# Reshaping a minibinder on a HEAT repeat surface

The binder covered a broad, largely helical face of a HEAT repeat domain-containing protein from Streptosporangiaceae. This surface mixed exposed methionines and aromatic rings with glutamines and charged side chains, and the 82-residue minibinder laid its first two helices across it. All structures and binding changes described here were computed, not observed in an experiment.

Target sequence: MEVVKDYPDTRFGVALNKTVPIEVLRELARDKDSRVRSMVAPKNKATADILASLADDEDEGIHQQVAGHTNTPTEVVVPLLEDSWEEVRQMARWNLARRGHSIE

Starting binder: SILKNMLRGLRGQVNNMWFFLDEAGAMDDEMEKKLMEINMELSDFSEKVKKDDDDDKELDKLFMELFNAMMKVMEEAMKKMQ

Here is the predicted structure of the unmutated complex.
Amino acid sequence: MEVVKDYPDTRFGVALNKTVPIEVLRELARDKDSRVRSMVAPKNKATADILASLADDEDEGIHQQVAGHTNTPTEVVVPLLEDSWEEVRQMARWNLARRGHSIE
Amino acid sequence: SILKNMLRGLRGQVNNMWFFLDEAGAMDDEMEKKLMEINMELSDFSEKVKKDDDDDKELDKLFMELFNAMMKVMEEAMKKMQ
């Protein structure tokens, strides 16, 4: 009987807006609802500090989003090579390879 | 459970698609919105499976709906990439 009416449309809509201030995204990245945080992590404008704060999120899907993001600092991606979730490890390897790093 | 593993895999596929489309330059605002909506629904779905542990026909149906929504985004993207 559950429906998606709990969907946080306002916060979701704010995360989708390309003109949203970075400080709003930073606040949403600290939201208690993992659904909200998972909308912030893939954003192209998510900054290195936002992505670093999400790298150890309790939601493993967010780890994968951080591992693949262009703005995630290399030193934040490298530890995700040892993440417990195989999909995260694969994304981290992919991202490092794309940056010209060999996995040695 | 089997459903938990399938949901984990689908979340991975959506994330892979996101980064693939972005790198290929094929992502537009509508595709981005659809993938983020799918991702949010998958996160919510994963929480329901963790708490409820029940497998039922509605959960299987929801899984297929989300998979098909993801595939529709890929179809649209492929048309634009020519």

Each round made one or more swaps in the parent sequence, meaning the best design up to that point, and was judged against it. Target residues are always identified as such; all others belong to the binder.

## The end of helix 1 and start of helix 2

Round 1 tried W18→Y in helix 1, where the tryptophan rested against the target's P42. The modelled interaction was about as strong as before, and the parent stayed. Tyrosine still lay against the proline and added a hydrogen bond to its backbone, so either ring appeared to serve.

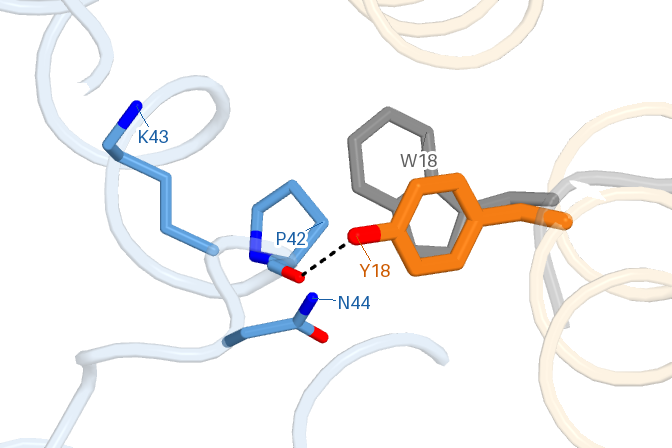
W18→Y beside the target's P42, K43 and N44, with the old side chain gray, the new one orange and target residues blue. The close-ups each come from a single predicted structure, whose polar contacts are dashed; the description keeps to bonds found in a majority of the models.

Round 2 combined E23→A + D29→S + E32→L + D44→S. E23, D29 and D44 had formed salt bridges with the target's R98, K18 and R35, respectively, while E32 only grazed its K18 and K43. The variant was predicted to bind worse and was dropped. It could not be placed on the target with confidence. Stripping acids from opposite a set of basic residues was a plausible cause, though no single swap could be blamed.

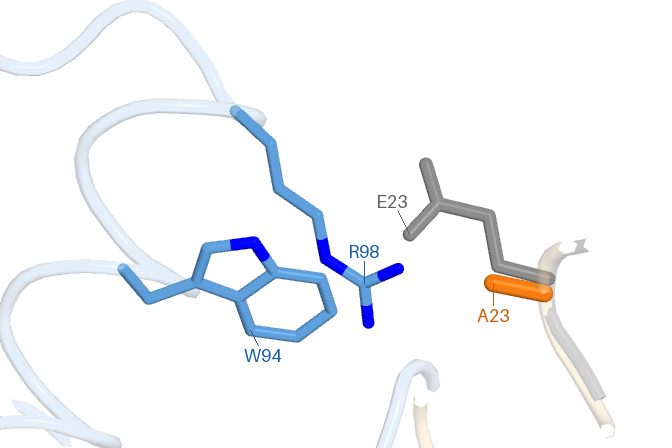
E23→A, one of this round's swaps, with the target's W94 and R98.

In round 3, D22→N changed a helix 1 aspartate that just brushed the target's N44. The calculation strongly favored it, and it entered the parent sequence. The asparagine hardly touched that residue either. Elsewhere, R8 switched its salt bridge from the target's E87 to its E60, and E23 settled against the target's W94. Removing a charge may have helped, but the local contacts did not explain so large a gain.

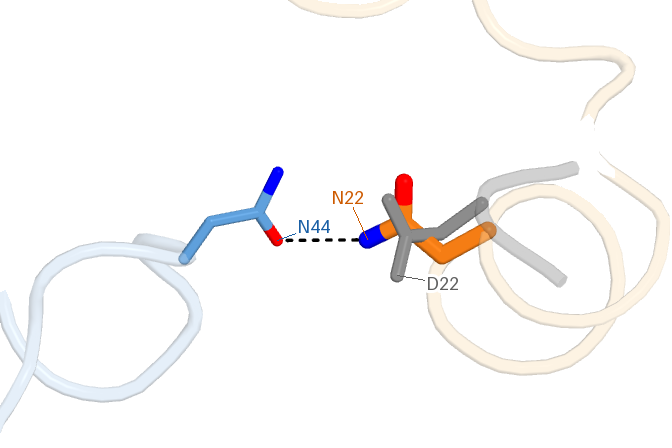
D22→N next to the target's N44.

Round 4 tested K33→S in helix 2, at a lysine with no lasting target contact in the new parent. Predicted binding was essentially unchanged, and the swap was not kept. Serine merely skimmed the target's L16, suggesting that this position contributed little.

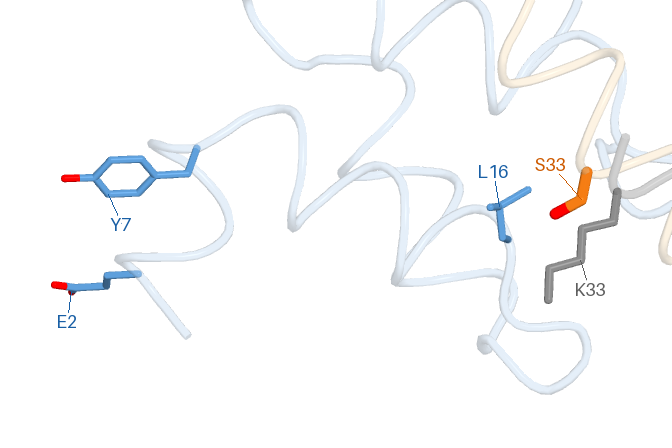
K33→S with the target's E2, Y7 and L16.

Round 5 brought together F20→W + E23→K + D29→Y + K33→N. F20 and K33 had no stable partners on the target, whereas E23 met its W94 and R98, and D29 paired with its K18. The set was predicted to impair binding severely and was discarded. No reliable bound arrangement emerged. A lysine facing the target's R98 could have been repulsive, but its effect was not separable from the others.

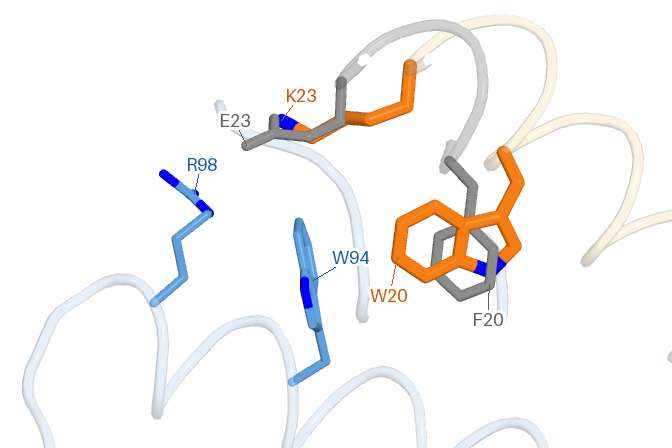
E23→K and F20→W with the target's W94 and R98.

## Along helix 2

In round 6, M36→A shortened a side chain that lay against the target's L16, M39 and K43. The modelled interaction got weaker, so methionine remained. Alanine reached only the target's M39, and a new salt bridge from E32 to the target's K43 apparently could not make up for the lost packing.

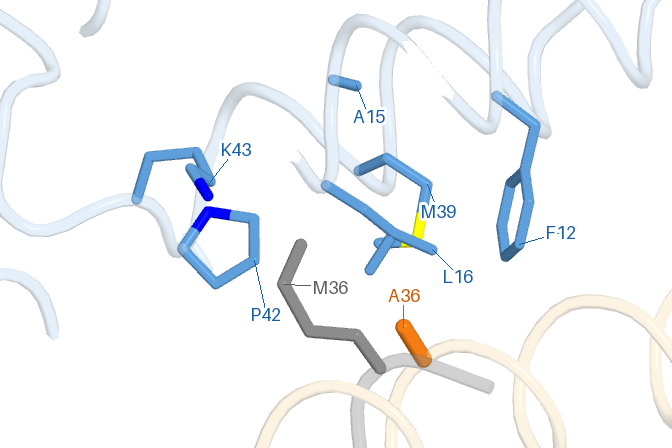
M36→A among the target's L16, M39, P42 and K43.

Round 7 made the swap S43→L, where serine sat against the target's R35. This design was predicted to bind better and became the parent. Leucine touched both R35 and S38 of the target, and M40 gained contact with the target's L16. Arginine has a hydrocarbon stretch beneath its charged tip, which leucine probably covered more fully than serine had.

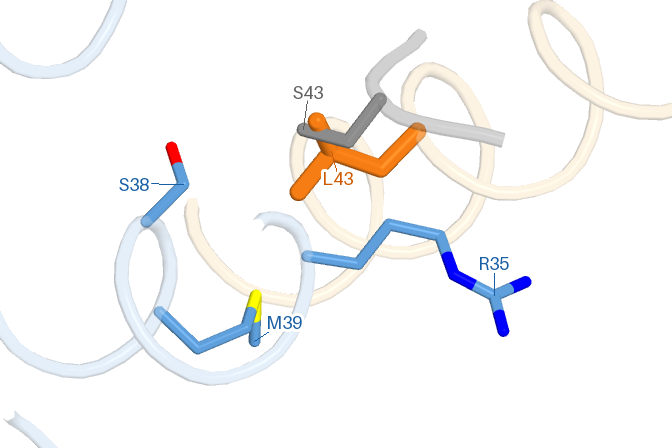
S43→L beside the target's R35, S38 and M39.

## The core of helix 1

Round 8 examined R11→K. The arginine formed a salt bridge with the target's D59, hydrogen-bonded to its S38 and lay on its G61. The calculation disfavored the swap, and it was left behind. Lysine made only glancing contacts, and N16 lost a hydrogen bond to the target's E87. Positive charge alone seemed insufficient: arginine's broad guanidinium group can engage several partners at once.

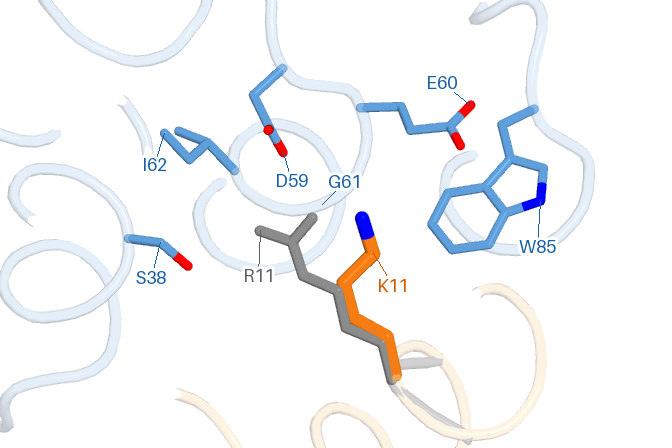
R11→K with the target's S38, D59, E60 and G61.

Round 9 turned to F19→I, at a ring surrounded by the target's P42, Q65, G68, H69, M91 and W94. The calculation showed no clear preference, and phenylalanine was retained. Isoleucine gave up the target's P42 and H69 but held the rest. The binder shifted, losing some polar contacts and gaining others, including a hydrogen bond from E23 to the target's T70. These exchanges may have roughly balanced.

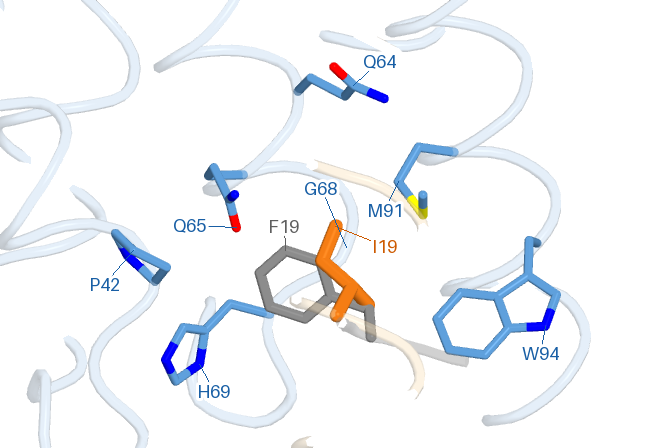
F19→I amid the target's P42, Q65, G68, H69, M91 and W94.

In round 10, N15→L replaced an asparagine that hydrogen-bonded to and nestled against the target's Q64 and Q65. The modelled interaction became much weaker, and the parent stood. Leucine touched the target's G61 and Q65 but could not form side-chain hydrogen bonds, and R11 lost its hold on the target's S38 and G61. The glutamines were probably left without a suitable polar partner.

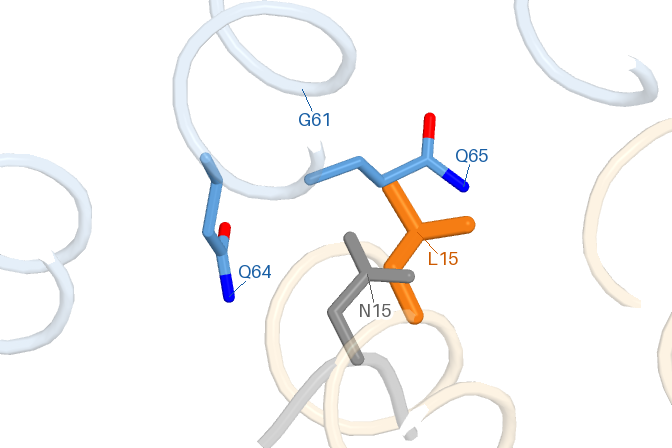
N15→L facing the target's G61, Q64 and Q65.

Round 11 tried F19→L at the phenylalanine spanning the target's surface from P42 to W94. It was predicted to impair binding and was not adopted. The binder moved again, and leucine kept only the target's Q65, G68 and M91. Unlike isoleucine, it lost the target's W94, as did E23. That may explain why two equally sized side chains fared differently.

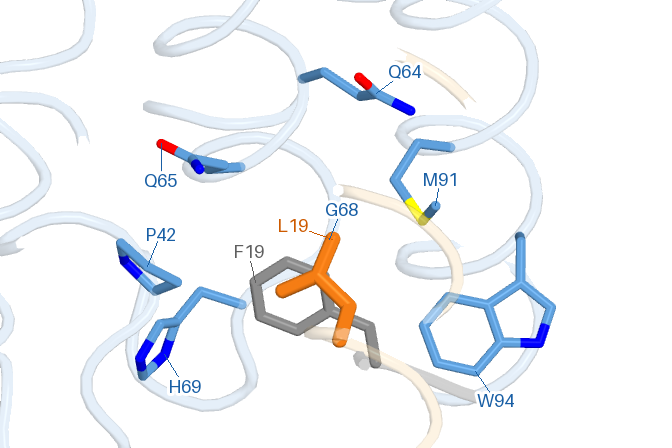
F19→L with the target's P42, Q65, G68, H69, M91 and W94.

## The target's basic residues and neighboring nonpolar patches

Round 12 took E32→L on its own. In the current parent, this helix 2 glutamate formed a salt bridge with the target's K18. The variant was predicted to bind far worse and was set aside. Leucine found no lasting partner, while F19 slipped off the target's P42 and M40 off its L16. The charge pair may have helped hold the wider interface in register.

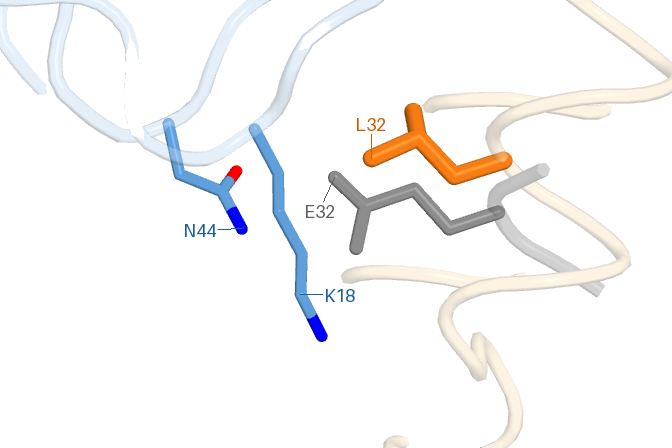
E32→L near the target's K18 and N44.

Round 13 enlarged the side chain lying on the target's R35 and S38, through L43→F. The calculation strongly disfavored this, so leucine stayed. The ring kept both contacts and reached the target's D59, but R11 lost the target's S38 and G61. Phenylalanine probably crowded the arginine's site. With serine also inferior, a medium-sized nonpolar group seemed the best fit.

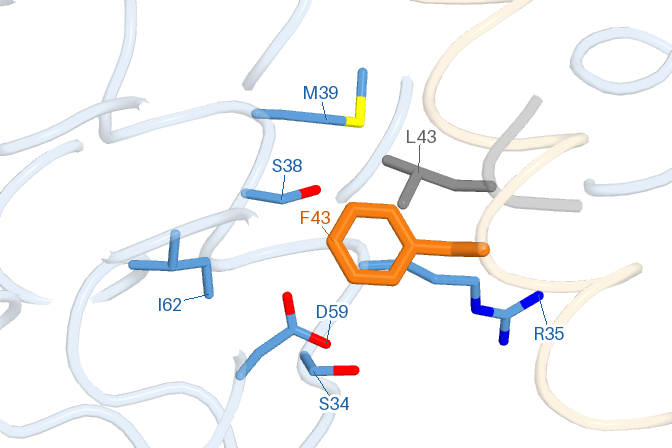
L43→F with the target's R35, S38, M39 and D59.

In round 14, E23→L altered the helix 1 glutamate that leaned on the target's W94 and R98 and made a salt bridge with the latter. A large predicted loss of binding ruled it out. Leucine retained only the tryptophan contact, suggesting that nonpolar packing could not replace the charge pair.

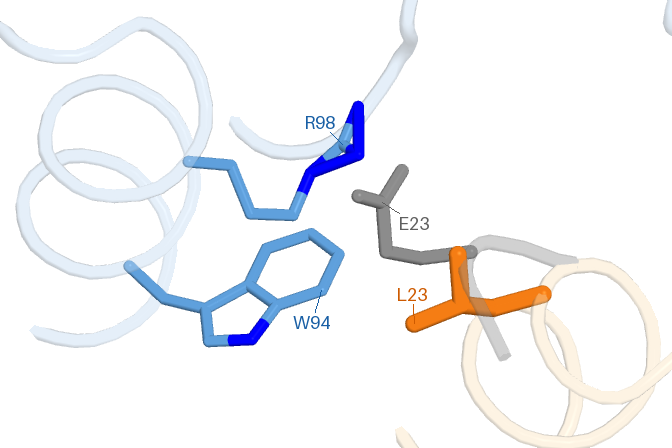
E23→L beside the target's W94 and R98.

Round 15 tested M36→F, with the methionine now resting on the target's M39 and P42. The modelled interaction weakened sharply, and the swap was rejected. Phenylalanine kept those contacts and added the target's L16, which M40 in turn lost. As alanine had also fallen short, this site probably needed both the reach and the flexibility of methionine.

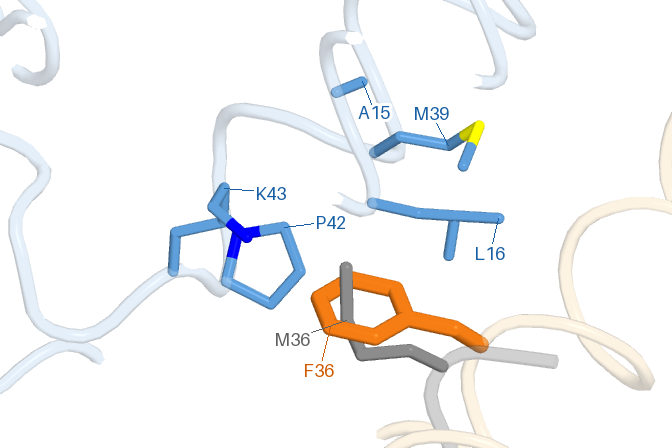
M36→F among the target's L16, M39, P42 and K43.

## Across both helices

Round 16 combined V14→L + E23→D + M40→I + E41→K. V14 and E41 had no persistent target contacts, E23 engaged the target's W94 and R98, and M40 lay on its L16 and M39. The combination was predicted to improve binding and became the parent. D23 preserved the glutamate's contacts, salt bridge included, while L14 and K41 still had no regular partners. I40 extended the packing to the target's Y7 and F12, and M36 regained the target's L16. Fuller coverage of this nonpolar patch was a plausible reason, but no swap was tested alone.

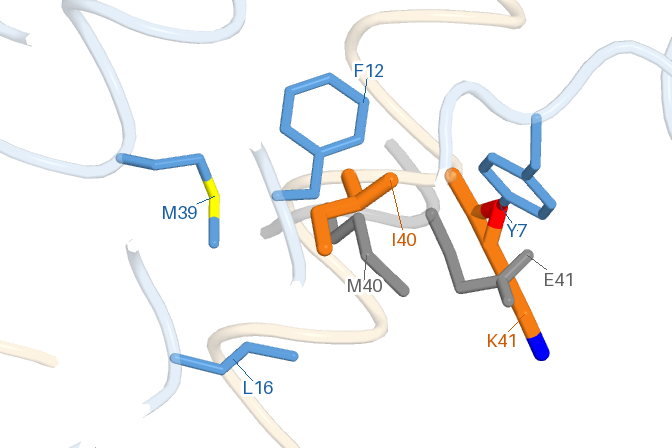
M40→I and E41→K with the target's Y7, F12, L16 and M39.

Round 17 made the swap R11→Q, at the arginine linking the target's S38, D59 and G61. The design was predicted to bind much worse and was not carried forward. Glutamine scarcely reached the target, and a salt bridge between E47 and the target's R35 also disappeared. Together with the lysine result, this suggested that arginine's charge and shape both mattered.

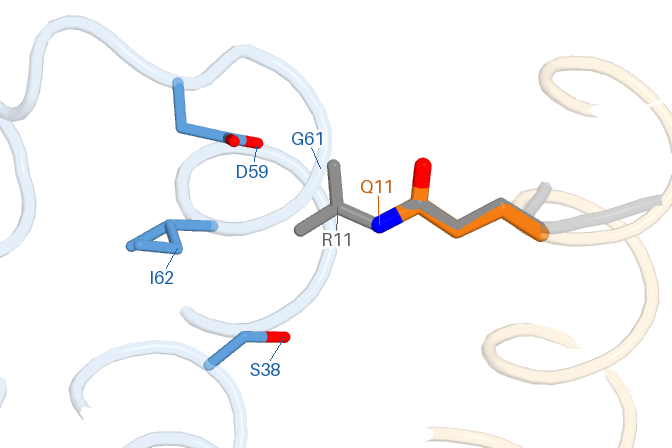
R11→Q with the target's S38, D59, G61 and I62.

## The resulting design

The best design came from round 16 and carried V14→L + D22→N + E23→D + M40→I + E41→K + S43→L. It was predicted to bind far better than the starting binder, with a confidently modelled interface in which N22 now hydrogen-bonded to the target's N44.

Final binder: SILKNMLRGLRGQLNNMWFFLNDAGAMDDEMEKKLMEINIKLLDFSEKVKKDDDDDKELDKLFMELFNAMMKVMEEAMKKMQ

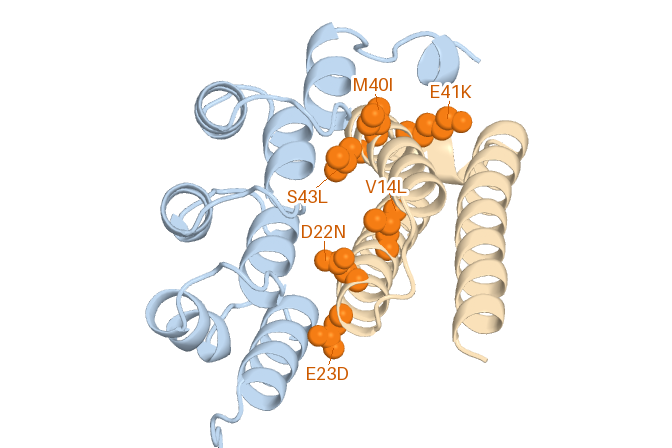
The final complex, with the target pale blue, the binder pale orange and the side chains changed from the start as orange spheres.

## What this target wants from a binder

On helix 1, the predictions favored arginine at 11 for the target's S38 and D59, and a hydrogen-bonding asparagine at 15 for its Q64 and Q65. Position 19 suited phenylalanine or isoleucine, both of which reached the target's W94, and position 18 accepted tryptophan or tyrosine. Asparagine was preferred to aspartate at 22, and an acid at 23 to pair with the target's R98.

On helix 2, they favored glutamate at 32 for the target's K18, and well-fitted nonpolar side chains: methionine at 36, leucine at 43 and, less certainly, isoleucine at 40. The changes to avoid were lysine or glutamine at 11, leucine at 15, 19, 23 or 32, alanine at 36, phenylalanine at 36 or 43, and the removal of several interface acids at once.